Engineer: The surface this minibinder covers is mainly a helical patch of exposed hydrophobic side chains, bordered by charged residues and loops. The target is a thioredoxin-like fold domain-containing protein from Chitinophagaceae.

Target sequence: MNANKIEIIEPRTVWMGNDSAPVSLVMYGDYESEACAKAQVIVDQLLKTFGNQVKFQYRHFPLTRIHQHAHKAAEAAVAAVQEGKFWEMHHLLFENRKRLGSISLKEYASEAGVKDKNFIPKLVDSVYGWTVRADLLEGVEKGVRDVPALFINDQLYSGNFSKPALTRAIQEAAPAKKKRA

Starting binder, 70 residues: SLEEELEEALKLRQKVIRILSRLFKELWREQRKGKNDEKIEKIMDQIKIYWDIFEAIMAIIDFLEKEIAQ

How do they meet?

Analyst: On the binder's first helix, Ile17, Leu20 and Phe24 gather around target Leu137. On its second, Ile47, Lys48 and Trp51 cover target Trp130, while Phe54 lies against target Leu136, Leu137 and Val140. All structures and effects here are computed predictions, not measurements.

Engineer: Does binding get worse or better with F24Y, G34Q, W51Q and M58V?

Analyst: Much worse, most likely. No reliable bound arrangement emerges. Binder Phe24 and Trp51 normally press on target Trp130 and Leu137, so making them more polar may spoil that cover, though no single edit can be blamed.

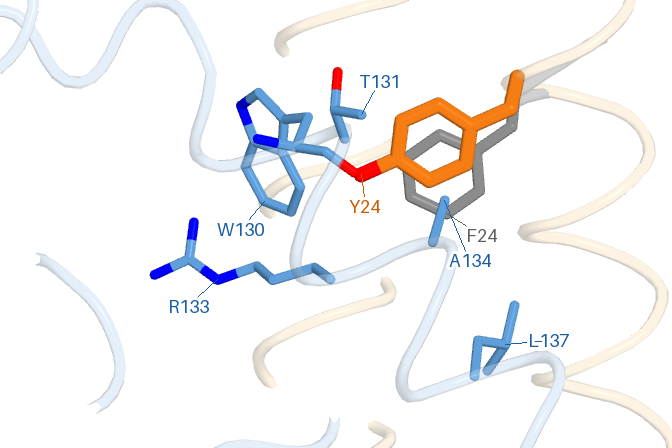
F24Y, overlaid on the earlier pose near target Trp130, Ala134 and Leu137, with the old side chain gray, the new one orange and target residues blue. Here and below, any dashes link polar atoms that lie close in one sampled model; the discussion ignores those that don't recur across predictions.

Engineer: If we make L20E and R32A, do we lose affinity?

Analyst: Yes, predicted affinity falls sharply, and the binder's placement becomes uncertain. Binder Arg32 has no lasting contact, whereas Leu20 rests on target Leu137. Burying a charge against that leucine is the likelier problem.

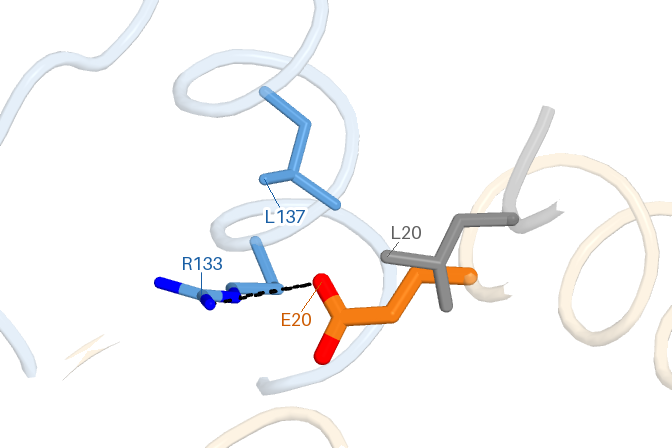
L20E beside target Arg133 and Leu137.

Engineer: Do S21K and F54L hurt binding?

Analyst: Yes, they are predicted to hurt badly, leaving no dependable pose. Binder Ser21 only grazes the target, while Phe54 spans a hydrophobic patch that leucine may be too small to cover.

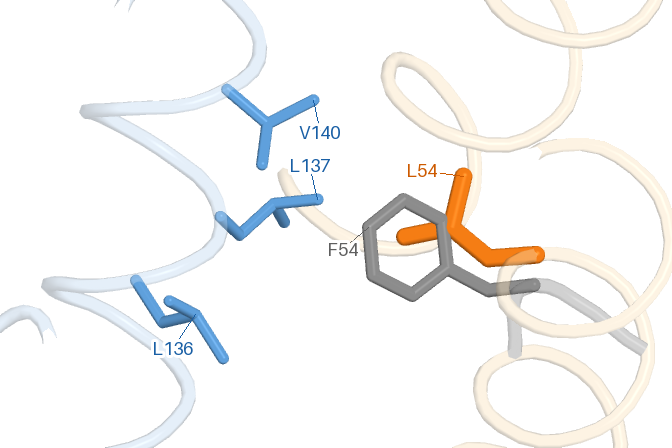
F54L beside target Leu136, Leu137 and Val140.

Engineer: Rate Q14M, R32F, I47L and K48R: helps, hurts, or neutral?

Analyst: Helps, by prediction, and this becomes the working design. Binder Leu47 and Arg48 lie against target Trp130 as their predecessors do, and the unedited Met44 joins them. Positions 14 and 32 make no steady contact before or after. A snugger fit around the tryptophan may explain the gain.

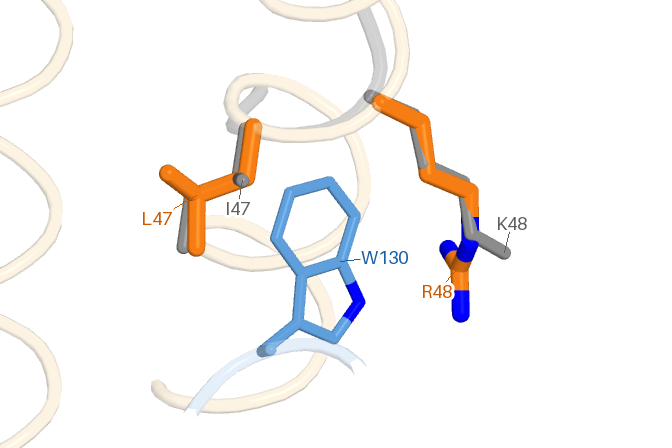
I47L and K48R beside target Trp130.

Engineer: Would a variant with S21K and M44Q lose grip on the target?

Analyst: No, its modelled grip tightens, and both edits carry forward. Binder Lys21 reaches target Glu141, packing against it and forming a salt bridge. Gln44 mostly lets go of target Trp130, but binder Leu27 now meets that ring. Since Lys21 is accommodated here, F54L looks the likelier cause of the earlier loss.

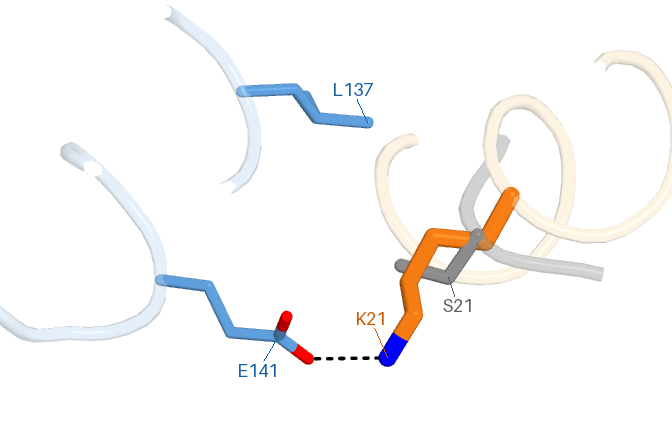
S21K beside target Leu137 and Glu141.

Engineer: Is the L47F and F54W variant stronger or weaker than the working design?

Analyst: Far weaker, in the prediction. Binder Phe47 still meets target Trp130, but Trp54 misses target Leu136. The binder shifts, and its Ile17, Phe24 and Trp28 lose contacts too, suggesting that the added bulk fits poorly.

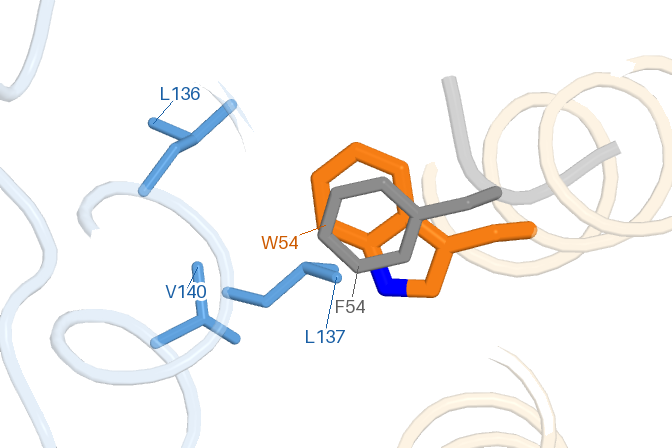
F54W beside target Leu136, Leu137 and Val140.

Engineer: Is binding worse or better with D37Q, I49V, W51M and F54L?

Analyst: Much worse, most likely. Binder Trp51 spans target Trp130, Arg133, Leu136 and Leu137, of which methionine keeps only Arg133. Leu54 just brushes target Leu137, and binder Arg13 ends up near the like-charged target Arg145. Positions 37 and 49 stay off the interface, so the missing rings probably matter most.

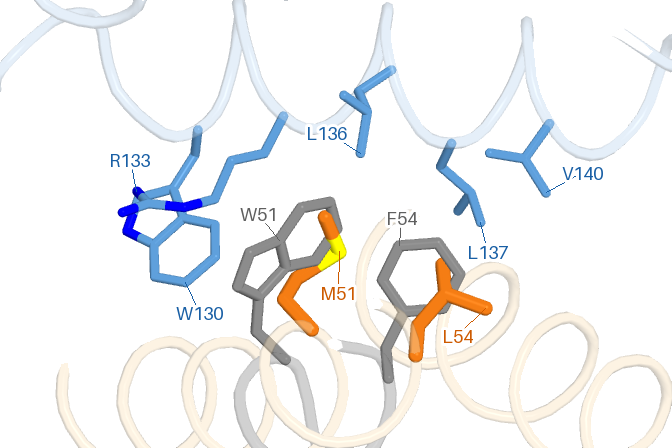
W51M and F54L with target Trp130, Arg133, Leu136, Leu137 and Val140.

Engineer: If we make K21V, F54W, M58W and A59Q, do we lose affinity?

Analyst: Yes, computed affinity falls steeply, with no trustworthy pose. Valine cannot keep the salt bridge, and tryptophans replacing binder Phe54 and Met58 may crowd target Val140, which both normally touch.

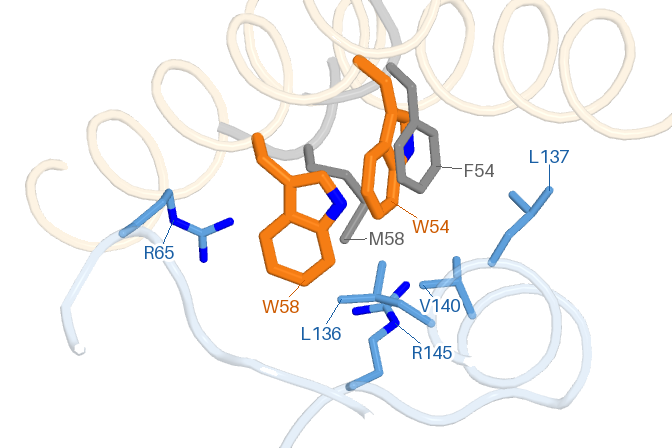
F54W and M58W near target Leu136, Leu137, Val140 and Arg145.

Engineer: Do K21E, L47A, F54L and D62P hurt binding?

Analyst: Yes, the expected damage is large. Binder Glu21 faces target Glu141 with the same charge, Ala47 no longer reaches target Trp130, and Leu54 hardly meets target Leu137. Pro62 loses a faint contact with target Arg65 and may also disturb its helix.

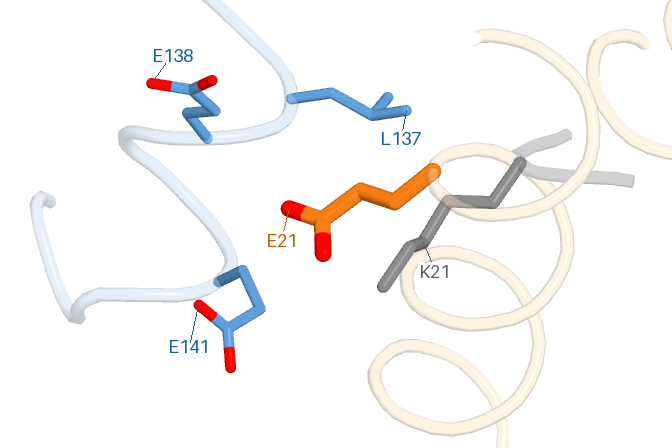
K21E near target Leu137, Glu138 and Glu141.

Engineer: How would you rate L27R, Q31I, D37S and F54L?

Analyst: They hurt greatly, by prediction. Binder Arg27 still lies on target Trp130. Ile31 touches target Ile6 and Ile8 but lacks Gln31's backbone hydrogen bond to Ile6. Leu54 again gives up most of its packing, and binder Arg13 again approaches target Arg145.

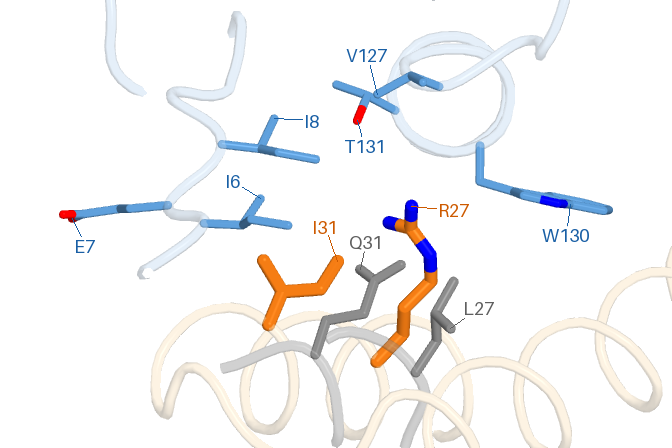
Q31I and L27R near target Ile6, Ile8 and Trp130.

Engineer: Would R13T, K21L, G34Y and W51E loosen the binder's grip?

Analyst: Yes, its predicted grip loosens drastically, and it finds no clear position. Leucine cannot form the salt bridge, and Glu51 would put a charge where a broad ring covers hydrophobic surface. Both are plausible causes.

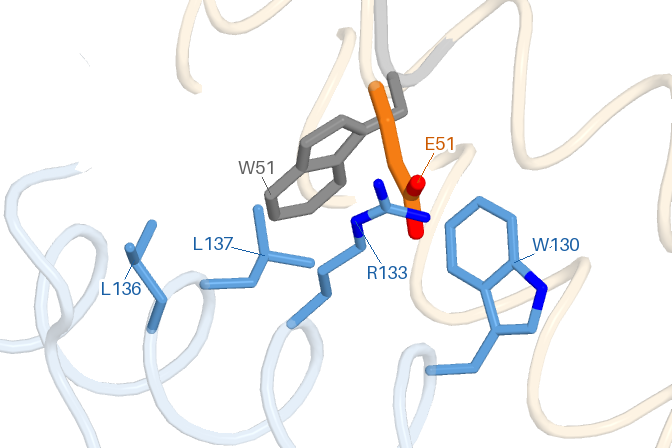
W51E, overlaid on the earlier pose near target Trp130, Arg133, Leu136 and Leu137.

Engineer: Is the L12E and I40L variant stronger or weaker than the working design?

Analyst: Neither, it is predicted to be about on par, and the edits are not kept. Neither position holds a contact with the target before or after.

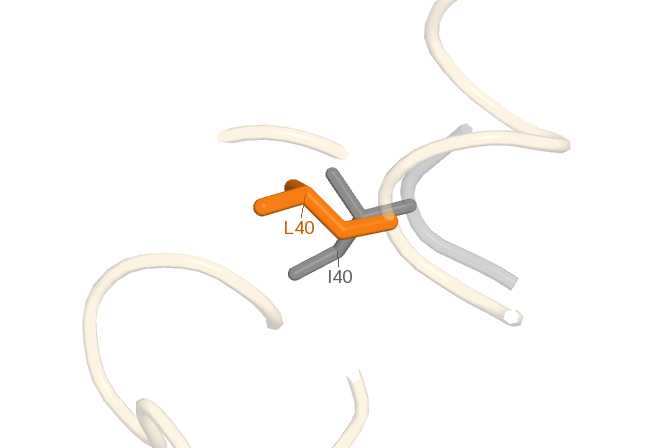
I40L, with no target residue close enough to draw.

Engineer: Does binding get worse or better with I17L and F32Q?

Analyst: Worse, most likely. Binder Leu17 keeps target Leu137 and adds Glu141, while position 32 remains marginal. Elsewhere, binder Leu27, Trp28 and Phe54 lose target Trp130, Ala134 and Leu136, respectively. The local contacts don't explain those losses.

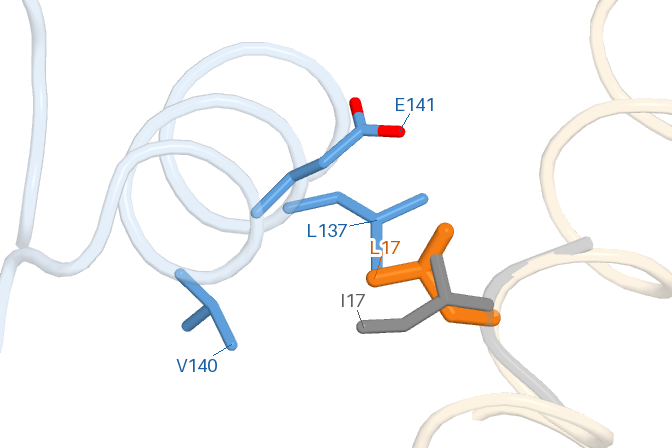
I17L beside target Leu137, Val140 and Glu141.

Engineer: If we make R13L, Q31N, D37Q and W51M, do we lose affinity?

Analyst: Yes, modelled affinity falls. Binder position 13 still meets target Val140, but the shorter Asn31 loses target Ile6, and Met51 keeps target Trp130 and Arg133 without reaching Leu136 or Leu137. Either loss could contribute.

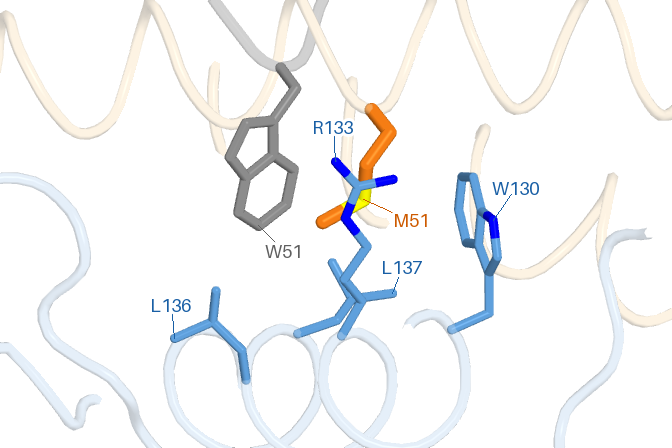
W51M beside target Trp130, Arg133, Leu136 and Leu137.

Engineer: Do R13W, L20Q, Q31M and L47F hurt binding?

Analyst: Yes, severely in the prediction, which offers no convincing pose. Gln20 would bring a polar group against target Leu137, and replacing Gln31 may disturb the contact with target Ile6, but the edits' effects cannot be separated.

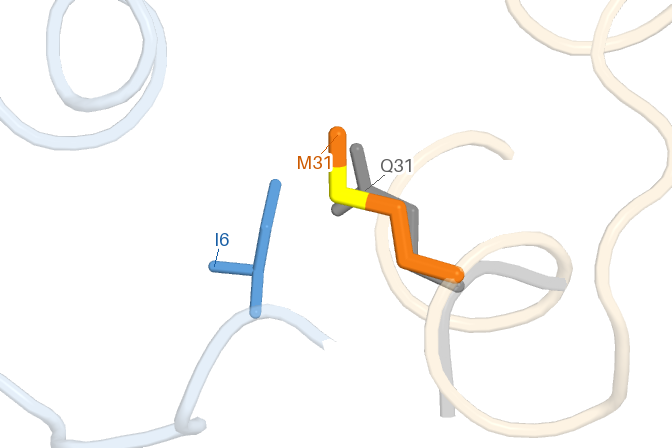
Q31M beside target Ile6.

Engineer: Rate L10Y, R13L, K35E and F63Y: helps, hurts, or neutral?

Analyst: Helps, as computed, and the edits are kept. Binder Tyr10 hydrogen-bonds to target Arg145, where leucine has no steady contact, and binder Met58 also settles against that arginine. Leu13 only skims target Val140, but removing a positive charge may make target Arg145 easier to approach. Glu35 newly grazes target Asn2, and position 63 stays clear of the target.

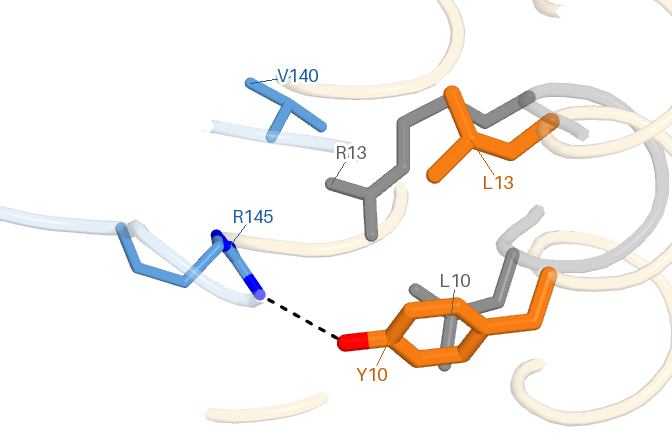
R13L and L10Y beside target Val140 and Arg145.

Engineer: Which design is best overall?

Analyst: This last one, predicted to bind far better than the start, with a confidently modelled interface. It carries L10Y, R13L, Q14M, S21K, R32F, K35E, M44Q, I47L, K48R and F63Y.

Final sequence: SLEEELEEAYKLLMKVIRILKRLFKELWREQFKGENDEKIEKIQDQLRIYWDIFEAIMAIIDYLEKEIAQ

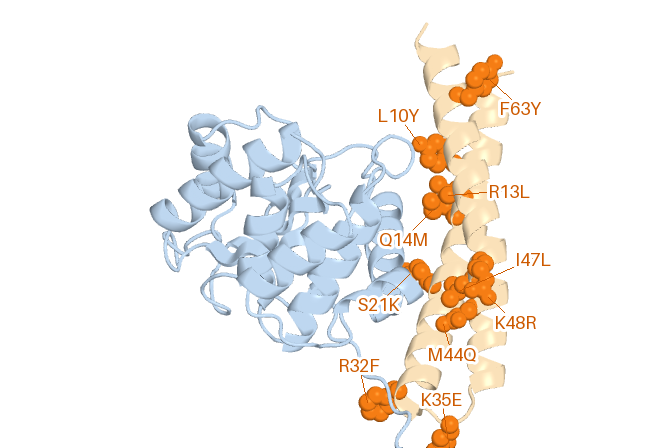
The final complex, with the target pale blue, the binder pale orange and side chains that differ from the start as orange spheres.

Engineer: What does this target want from a binder?

Analyst: The predictions favor close hydrophobic cover of target Trp130, Leu136, Leu137 and Val140. The binder supplies it with aromatic Phe24, Trp51 and Phe54, surrounded by Ile17, Leu20, Leu27, Leu47, Met58 and the long side chain of Arg48. At the rim they favor polar partners: binder Lys21 for target Glu141, Tyr10 for target Arg145, and backbone hydrogen bonds from Gln31 and Phe32 to target Ile6.

They disfavor shrinking binder Trp51, making Phe54 smaller or larger, making Leu20 polar, and placing like charges by target Glu141 or Arg145. Every variant combines edits, so these preferences are inferences, best supported at binder positions 51 and 54.